# Editing an antibody Fv against a ChsH2 zinc ribbon protein

Our target was a ChsH2 rubredoxin-like zinc ribbon domain-containing protein from the Terrabacteria group.

Target sequence: MALTLERNVLKFYQGLEQGIIYGRKCTECGAVEFPPHYACNECGYHETEWVELSGKGVLKSVILPVSLNADNKLAAIGDYCFGIVQLEEGCEFNSTIFGVNAENADAIRAKLPVPVHAKFVPMDGYTTLLFEVDKDAL

Starting Fv, numbered sequentially along each chain: VH: QVQLVQSGAEVKKPGASVKVSCKASGYTFTTYSINWVRQAPGQGLEWMGEILASLGLTYYDEKFQGRVTMTRDTSISTAYMELSRLRSDDTAVYYCAREGETLTFGFAYWGQGTTVTVSS VL: DIQMTQSPSFLSASVGDRVTITCRASQSVGKYLAWYQQKPEKAPKRLIYKASSLDSGVPSRFSGSGSGTEFTLTISSLQPEDFATYYCQQDYPDEYTFGQGTKLEIK

Here is the predicted structure of the unmutated complex.
């Protein structure tokens, strides 16, 4: 059981290099796991299968970066916040979300949840998954 | 067209190490893992492990853990498999292989194989 | 670890025969099963992926079926070039495991 998590990590990162978001879906209850897991966290069933996730979801919270937690590499890409993303498949997780700044944060908070989409961000030799607010939600 | 081209045949003594190379072409090397599979004479196929070319993350089969090291050099699109403390039962053809396109899984592309002979 | 058992280990058949090779997994692998053909001194060639999907360029006389623990590869009308060893392979999250192989000889 524990050893399968490492291989799932390899598959997930391989997917990001291809512009694909892999999750796993329970074959019993249909719950989607992200990050991908061998067993279902909802019903405990032992069998899940690889699925491609849409990368579409909603932003549920906004935390603006402050000097203590600011990241210069991210700031070079654009204005960003931290927050909870929920994918349309149901999974929730913390992420970095572009398109949010001090000027629009209150307006966005008043409209939460707002639509977001996946942003594949190249780093030094690999790709990471981040998110961006849909333009028409602003 | 995806191609995997491996280094030439090797003859080794017991206790030595062997390092086999696999040069990839026809795709962006960092978008897939490279898998290693061996086949002893007259025997079936045996998966040894994989390396994700982008991050260099590895996952080895238990029976090779501690003896196998998989690496890559992204600047020349080449993966390597090194097997140490060789025994005569490590005599085999060693293949590198790549998975097929999205959600097809299984090994769609194979190297030509590298024969490693371990004898005294 | 998941064990993959093929049957038969050896098969002799005539040109034109219908041939069926079975692969059994020790636990469910869903549809994560591939079939390979290997001719002497050649690398394996993938025929079938995800239990039943035919690879590009593979003749339509080849077909795969099954899910979970039981899988079959069928050759509907055996041809002389089908002499080879056939392997199943599971690709469930642990690791890849191959069946022991089925050697097919043409009578």
């Amino acid at each position: 059981m524990a050893l399968t998590l490492e291989r799932n990590v390899l598959k997930f990162y391989q997917g990001l290099e291809q512009g694909i978001i892999y999750g796993r879906k329970c074959t019993e209850c249909g719950a989607v796991e992200f990050p991908p897991h061998y067993a279902c966290n909802e019903c405990g069933y032992h069998e899940t299968e690889w699925v491609e996730l849409s990368g579409k979801g909603v932003l549920k919270s906004v935390i603006l970066p402050v000097s203590l937690n600011a990241d210069n590499k991210l700031a070079a890409i654009g204005d960003y916040c931290f927050g909870i993303v929920q994918l349309e498949e149901g999974c929730e997780f913390n992420s970095t979300i572009f398109g949010v700044n001090a000027e629009n944060a209150d307006a966005i908070r008043a409209k939460l949840p707002v639509p977001v989409h996946a942003k594949f961000v190249p780093m030094d030799g690999y790709t990471t998954l981040l998110f961006e607010v849909d333009k028409d939600a602003l | 067209q995806v191609q995997l081209v491996q280094s030439g045949a090797e003859v080794k003594k017991p206790g030595a190490s062997v390092k086999v190379s696999c040069k990839a072409s026809g795709y962006t090397f960092t978008t897939y893992s490279i898998n290693w599979v061996r086949q002893a004479p007259g025997q079936g196929l045996e998966w040894m492990g994989e390396i994700l070319a982008s991050l260099g993350l590895t996952y080895y089969d238990e029976k090779f853990q501690g003896r196998v090291t998989m690496t890559r050099d992204t600047s020349i699109s080449t993966a390597y498999m090194e097997l140490s403390r060789l025994r005569s039962d490590d005599t085999a053809v060693y293949y590198c292989a790549r998975e097929g396109e999205t959600l097809t899984f299984g090994f769609a592309y194979w190297g030509q194989g590298t024969t490693v002979t371990v004898s005294s | 670890d998941i064990q993959m058992t093929q049957s038969p280990s050896f098969l002799s058949a005539s040109v034109g025969d219908r041939v069926t090779i079975t692969c059994r997994a020790s636990q469910s692998v869903g549809k994560y099963l591939a079939w390979y053909q290997q001719k002497p001194e050649k690398a394996p060639k993938r025929l079938i992926y995800k239990a039943s999907s035919l690879d590009s360029g593979v003749p339509s006389r080849f077909s795969g079926s099954g899910s979970g623990t039981e899988f079959t590869l069928t050759i509907s009308s055996l041809q002389p070039e089908d002499f080879a060893t056939y392997y199943c392979q599971q690709d469930y999250p642990d690791e890849y495991t191959f069946g022991q192989g089925t050697k097919l000889e043409i009578k």

All structures and binding effects here were computed rather than measured.

## 1. Heavy-chain T31Y

In this binder, heavy-chain T31Y reduced predicted binding. In CDR-H1, Thr31 had rested against target Glu17 and made a backbone hydrogen bond to target Gln18. With tyrosine there, the antibody could not be placed reliably, perhaps because the ring needed more room than the helix surface allowed. The starting design remained the parent, our best design so far.

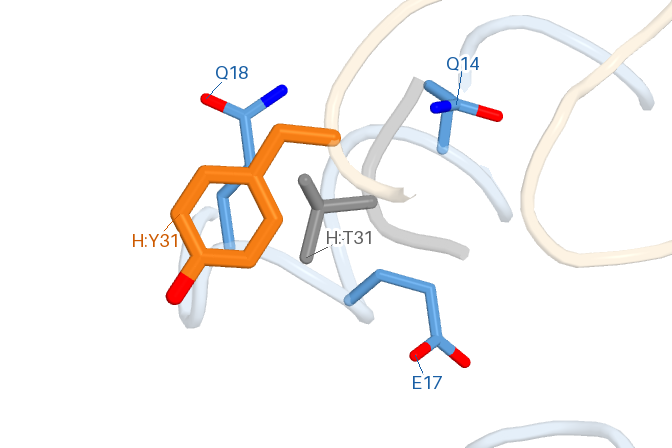
Heavy-chain T31Y near target Gln14, Glu17 and Gln18, with the old side chain gray, the new one orange and target residues blue. These views use one predicted model apiece and draw its polar contacts as dashes; the text follows the consensus of the predictions, so the two can differ.

## 2. Heavy-chain L52W

For heavy-chain L52W, the computation gave weaker binding. Leu52, in CDR-H2, had nestled among target Leu10, Tyr13 and Gln14. Tryptophan is also hydrophobic, so its bulk was the likelier problem, although no dependable structure emerged to show a clash. Leucine stayed.

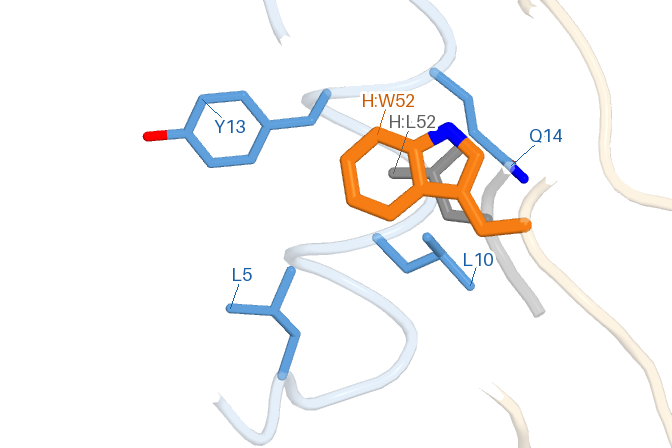
Heavy-chain L52W beside target Leu10, Tyr13 and Gln14.

## 3. Heavy-chain T31S, L52G and L103R

Next came heavy-chain T31S, L52G and L103R, and predicted binding worsened sharply. Serine removed a methyl group beside target Glu17, and glycine removed the side chain that had covered target Leu10, Tyr13 and Gln14. In CDR-H3, arginine put a charge where leucine had met target Tyr22 and Trp50. Lost nonpolar packing was a plausible cause, but the complex was uncertain and no single edit could be blamed. All three were dropped.

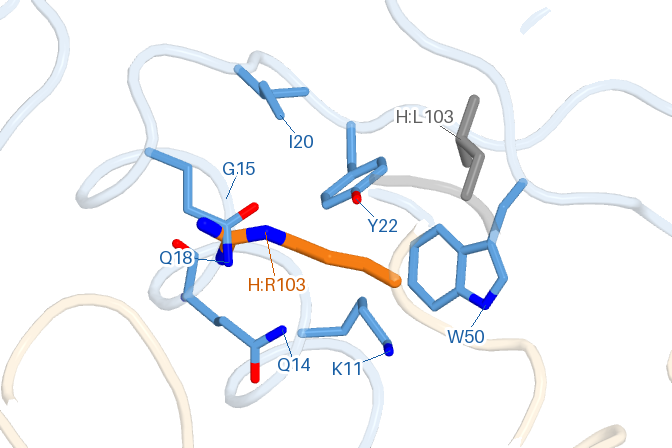
Heavy-chain L103R, overlaid on the parent's pose, near target Lys11, Tyr22 and Trp50.

## 4. Heavy-chain T102F and F105N, light-chain E95Q

Compared with the parent, heavy-chain T102F and F105N with light-chain E95Q produced far looser predicted binding. In CDR-H3, Thr102 had touched target Ile20 and Tyr22, while Phe105 lay against target Lys11 and Trp50. Light-chain Glu95 had only grazed target Arg7. Trading an aromatic ring for a small polar amide may have hurt, as may the bulk at heavy-chain position 102. No trustworthy structure separated these possibilities, and the parent stood.

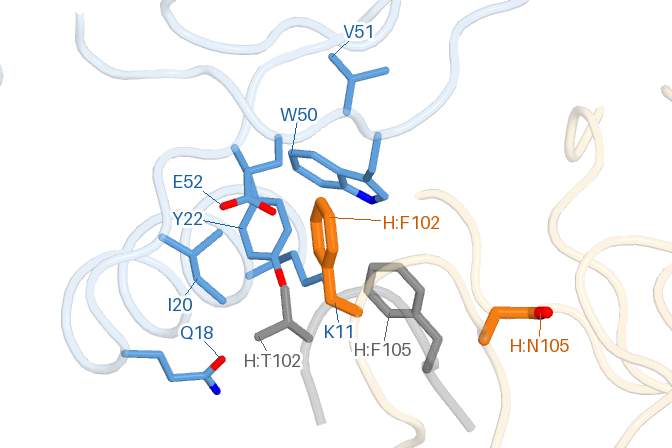
Heavy-chain T102F and F105N with target Lys11, Ile20, Tyr22 and Trp50.

## 5. Light-chain D94P

So here was the story with light-chain D94P: it was predicted to bind much worse. Asp94, in CDR-L3, had hardly reached target Arg7, so its contacts did not explain the loss. Proline restricts the backbone and lacks an amide hydrogen, and it may have distorted the loop. The variant had no convincing bound arrangement and was set aside.

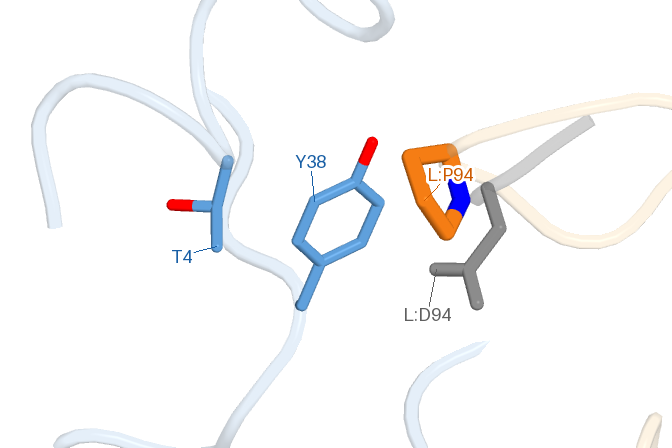
Light-chain D94P near target Thr4 and Tyr38.

## 6. Heavy-chain L52E, Y59H and F105I

For the binder carrying heavy-chain L52E, Y59H and F105I, modelled association was strongly disfavored relative to the parent. Tyr59, in CDR-H2, had hydrogen-bonded to the backbone of target Leu3 and spread across target Glu6, Arg7 and Leu10. The edits shrank that ring, put a charge beside target Leu10 and removed the aromatic partner of target Trp50. Any of these could have mattered, and the new contacts were unresolved. None was kept.

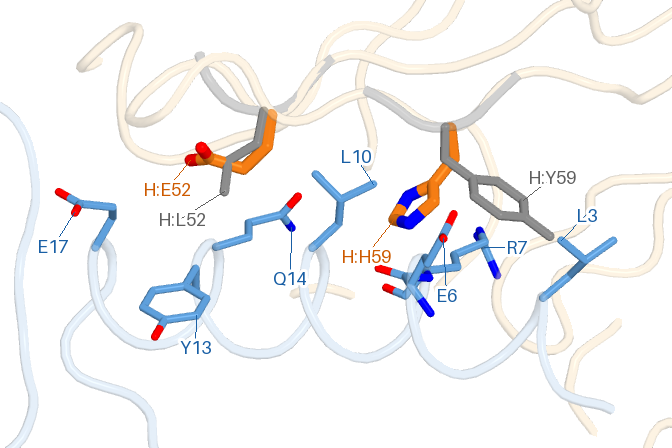
Heavy-chain Y59H and L52E, overlaid on the parent's pose, near target Leu3, Arg7, Leu10 and Tyr13.

## 7. Heavy-chain T58Y

In this binder, heavy-chain T58Y left predicted binding about the same. Threonine and tyrosine alike merely brushed target Leu10, suggesting that this CDR-H2 side chain contributed little. Elsewhere, light-chain Tyr92 exchanged target Tyr38 for Glu47, and heavy-chain Ser33 lost its backbone hydrogen bond to target Gln14. The edit was not carried forward.

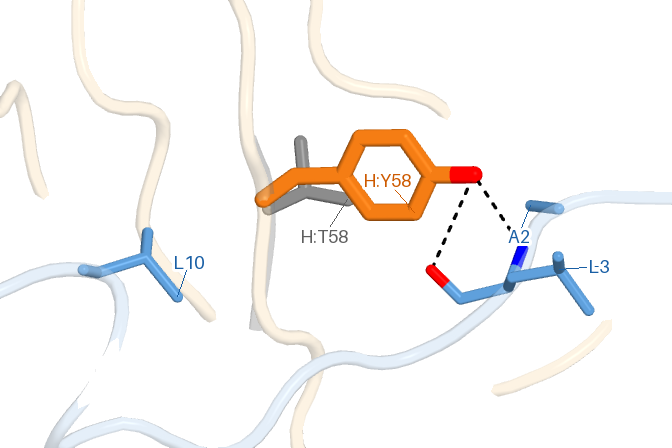
Heavy-chain T58Y with target Ala2, Leu3 and Leu10.

## 8. Heavy-chain S54E

The computed result for heavy-chain S54E was much weaker binding. Ser54, in CDR-H2, had sat against target Glu17. A longer, negatively charged side chain could have crowded and repelled that glutamate, though the variant's placement was too uncertain to confirm it. Serine stayed.

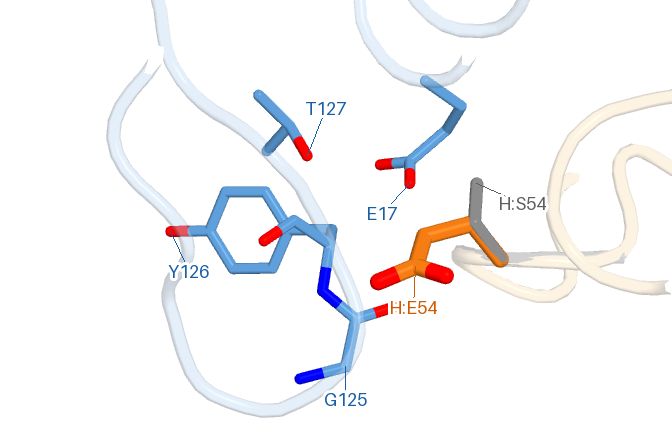
Heavy-chain S54E, overlaid on the parent's pose, beside target Glu17 and Tyr126.

## 9. Heavy-chain L57D

That brought us to heavy-chain L57D, where predicted binding fell steeply. Leu57, also in CDR-H2, had made a hydrophobic contact with target Leu10. Aspartate is costly to strip of water, and a leucine offers it nothing in return, which may be why no credible complex emerged. The parent was retained.

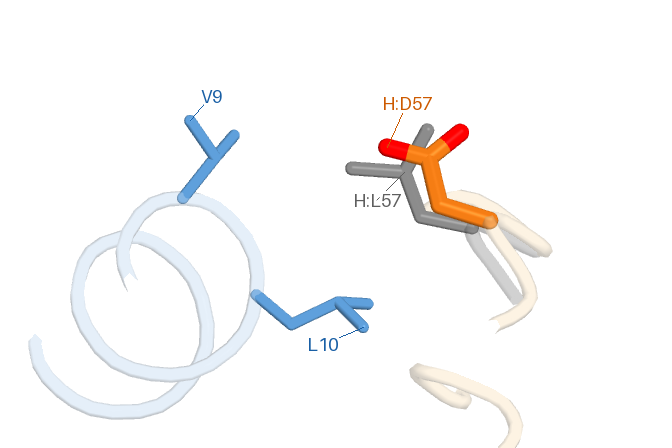
Heavy-chain L57D, overlaid on the parent's pose, beside target Val9 and Leu10.

## 10. Light-chain P93N

Against the parent, light-chain P93N produced tighter predicted binding. Like proline, this CDR-L3 asparagine made a backbone hydrogen bond to target Arg7 and leaned on target Tyr38. The differences lay elsewhere: heavy-chain Ser54 reached target Tyr126 and light-chain Tyr92 reached target Glu47, although light-chain Asp94 came near the like charge of target Glu6. A less constrained loop may have let the antibody settle better. This variant became the parent.

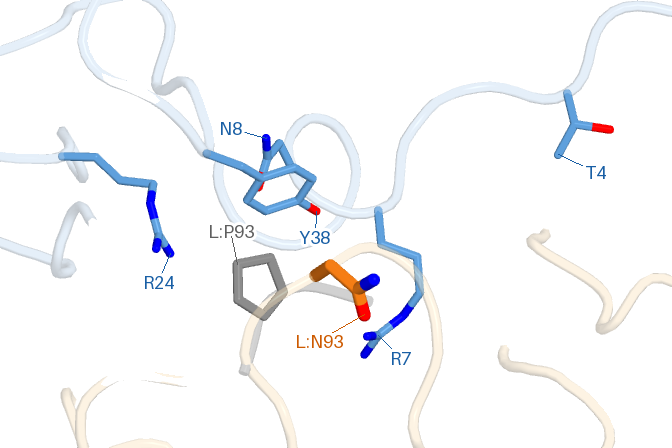
Light-chain P93N with target Arg7, Arg24 and Tyr38.

## 11. Light-chain Y96V

And what about light-chain Y96V? It was predicted to bind better. Tyr96, in CDR-L3, had pressed against target Arg7 and hydrogen-bonded to it, whereas valine scarcely reached it. Heavy-chain Leu103 also lost contact with target Trp50. These losses did not explain the gain, though a smaller residue might have eased crowding around the arginine. The edit joined P93N in the parent.

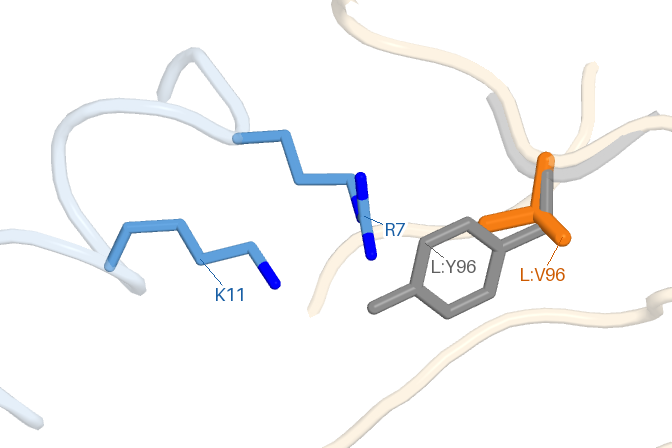
Light-chain Y96V near target Arg7 and Lys11.

## 12. Heavy-chain Y32G, light-chain N93S and D94S

With heavy-chain Y32G and light-chain N93S and D94S, modelled association was far less favorable than the parent's. In CDR-H1, glycine gave up the tyrosine's contact with target Gln18. Light-chain Ser93 kept the backbone hydrogen bond to target Arg7 but lost target Tyr38. Light-chain Asp94 had by now been hydrogen-bonding to target Tyr38 and the backbone of target Arg7, and serine only skimmed both.

Heavy-chain Ser33 also lost its hydrogen bonds to target Gln14, and light-chain Lys31 its salt bridge to target Glu49. A loosened hold on target Tyr38 may have contributed, but no edit was isolated. All were discarded.

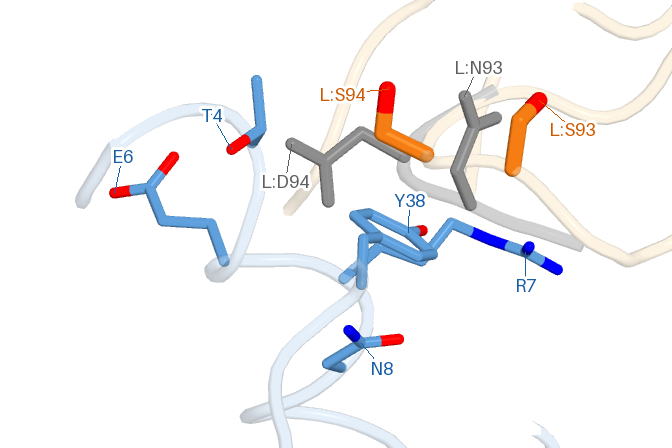
Light-chain D94S and N93S with target Glu6, Arg7 and Tyr38.

## 13. Heavy-chain L52N, light-chain D91Y and Y92L

In this binder, heavy-chain L52N with light-chain D91Y and Y92L greatly reduced predicted binding. In the parent's CDR-L3, Asp91 had formed salt bridges with target Arg7 and Lys11, and Tyr92 had hydrogen-bonded to the target backbone at Tyr38, His46 and Thr48. The edits removed that charge and that hydroxyl, and made heavy-chain position 52 polar beside target Leu10. Each was a plausible cost, but the bound geometry was unclear. The parent stayed.

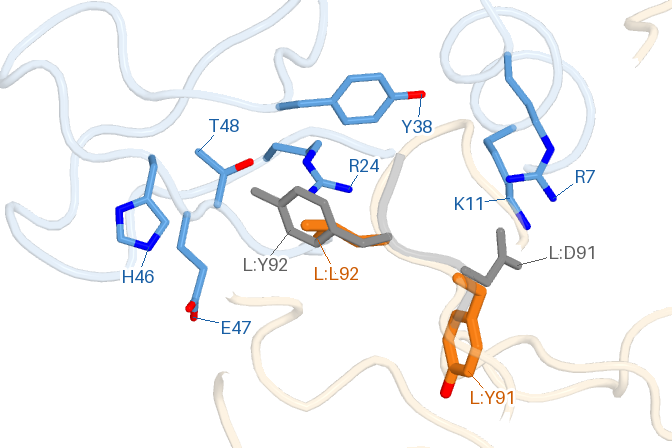
Light-chain Y92L and D91Y, overlaid on the parent's pose, near target Arg7, Lys11, Tyr38 and Thr48.

## 14. Heavy-chain S54K

For heavy-chain S54K, the computation returned weaker binding. Like serine, lysine touched target Glu17 and Tyr126, but it formed no salt bridge. Meanwhile, heavy-chain Thr31 and Leu52 lost their packing with target Glu17 and Tyr13, respectively, and heavy-chain Ser33 lost its backbone hydrogen bond to target Gln14. Long side chains of both charges had now fared poorly here, suggesting that size mattered. Serine was kept.

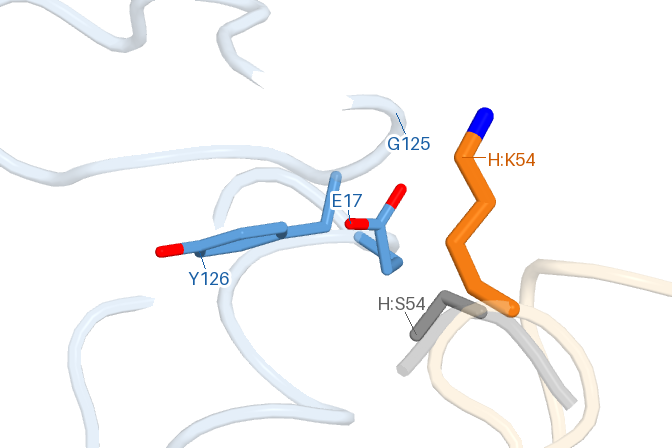
Heavy-chain S54K beside target Glu17, Gly125 and Tyr126.

## 15. Heavy-chain L57D and T102V, light-chain Y92T

Then came heavy-chain L57D and T102V with light-chain Y92T, and predicted binding deteriorated badly, leaving no reliable complex. Heavy-chain Leu57 had covered target Leu5 and Leu10, and heavy-chain Thr102 had made a hydrogen bond to target Gln18 that a valine side chain cannot. Threonine was probably too short to reach the target backbone as light-chain Tyr92 had. L57D had been very damaging alone, so it may have sufficed here. No edit was retained.

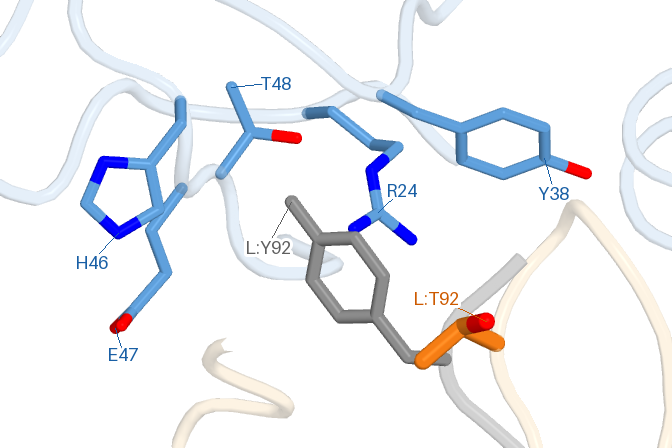
Light-chain Y92T, overlaid on the parent's pose, near target Tyr38, His46, Glu47 and Thr48.

## 16. Heavy-chain Y32S and L103I, light-chain S28Y

Compared with the parent, heavy-chain Y32S and L103I with light-chain S28Y produced tighter predicted binding. Heavy-chain Leu103 had been resting only on target Tyr22, whereas isoleucine also reached target Lys11, Gln14 and Trp50. In CDR-L1, Ser28 had hydrogen-bonded to target Glu47; tyrosine lay across target Glu47 and Glu49 and hydrogen-bonded to the latter. Heavy-chain Glu50 gained a salt bridge to target Lys11, and heavy-chain Thr104 met target Lys11 and Trp50.

There were losses too. Heavy-chain Ser32 gave up the tyrosine's contact with target Gln18, heavy-chain Ser33 its hydrogen bonds to target Gln14, and heavy-chain Tyr59 its contact with target Leu5. Broader packing may have outweighed these, though no edit could be credited alone. All three were kept.

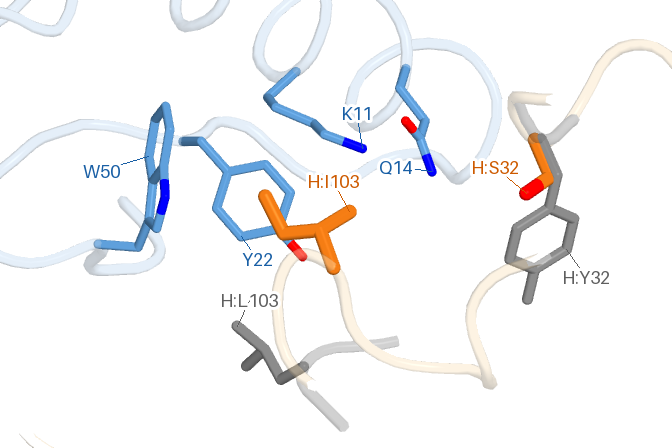
Heavy-chain L103I and Y32S near target Lys11, Gln14, Tyr22 and Trp50, with the old binder overlaid on the new pose.

## What the predictions favored

That last variant was the best overall, with far better predicted binding than the start. It carried heavy-chain Y32S and L103I and light-chain S28Y, P93N and Y96V.

Final Fv: VH: QVQLVQSGAEVKKPGASVKVSCKASGYTFTTSSINWVRQAPGQGLEWMGEILASLGLTYYDEKFQGRVTMTRDTSISTAYMELSRLRSDDTAVYYCAREGETITFGFAYWGQGTTVTVSS VL: DIQMTQSPSFLSASVGDRVTITCRASQYVGKYLAWYQQKPEKAPKRLIYKASSLDSGVPSRFSGSGSGTEFTLTISSLQPEDFATYYCQQDYNDEVTFGQGTKLEIK

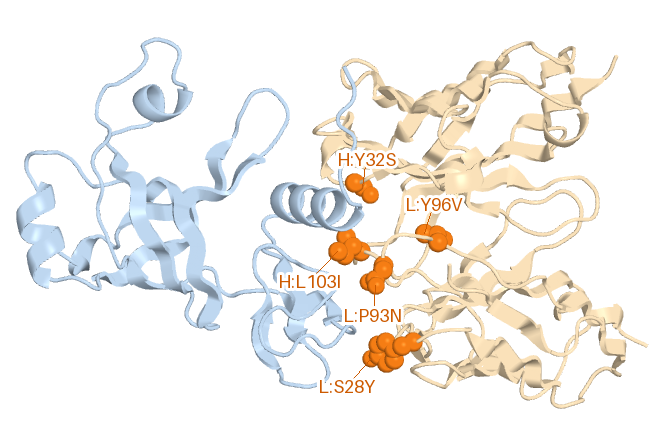
The whole final complex, with the target pale blue, the binder pale orange and side chains that differ from the start as orange spheres.

So what did this target want? Along its helix, the predictions favored medium-sized hydrophobic side chains, with heavy-chain Leu52, Leu55 and Leu57 covering target Leu10 and Tyr13, and a small heavy-chain Ser54 beside target Glu17. Target Arg7 and Lys11 were met by acids at heavy-chain positions 50 and 99 and light-chain position 91, although none of these was tested alone.

Around target Tyr22, Glu49 and Trp50, the best design offered branched or aromatic side chains: heavy-chain Ile103 and Thr104, and light-chain Tyr28 and Tyr32. In CDR-L3, the predictions favored valine over tyrosine at position 96, alongside hydrogen bonds from light-chain Tyr92 to the backbone of target Thr48, light-chain Asn93 to target Arg24, and light-chain Asp94 to target Tyr38.

The clearest predicted things to avoid were bulky rings at heavy-chain positions 31 and 52, long charged side chains at heavy-chain position 54, aspartate at heavy-chain position 57, and proline at light-chain position 94.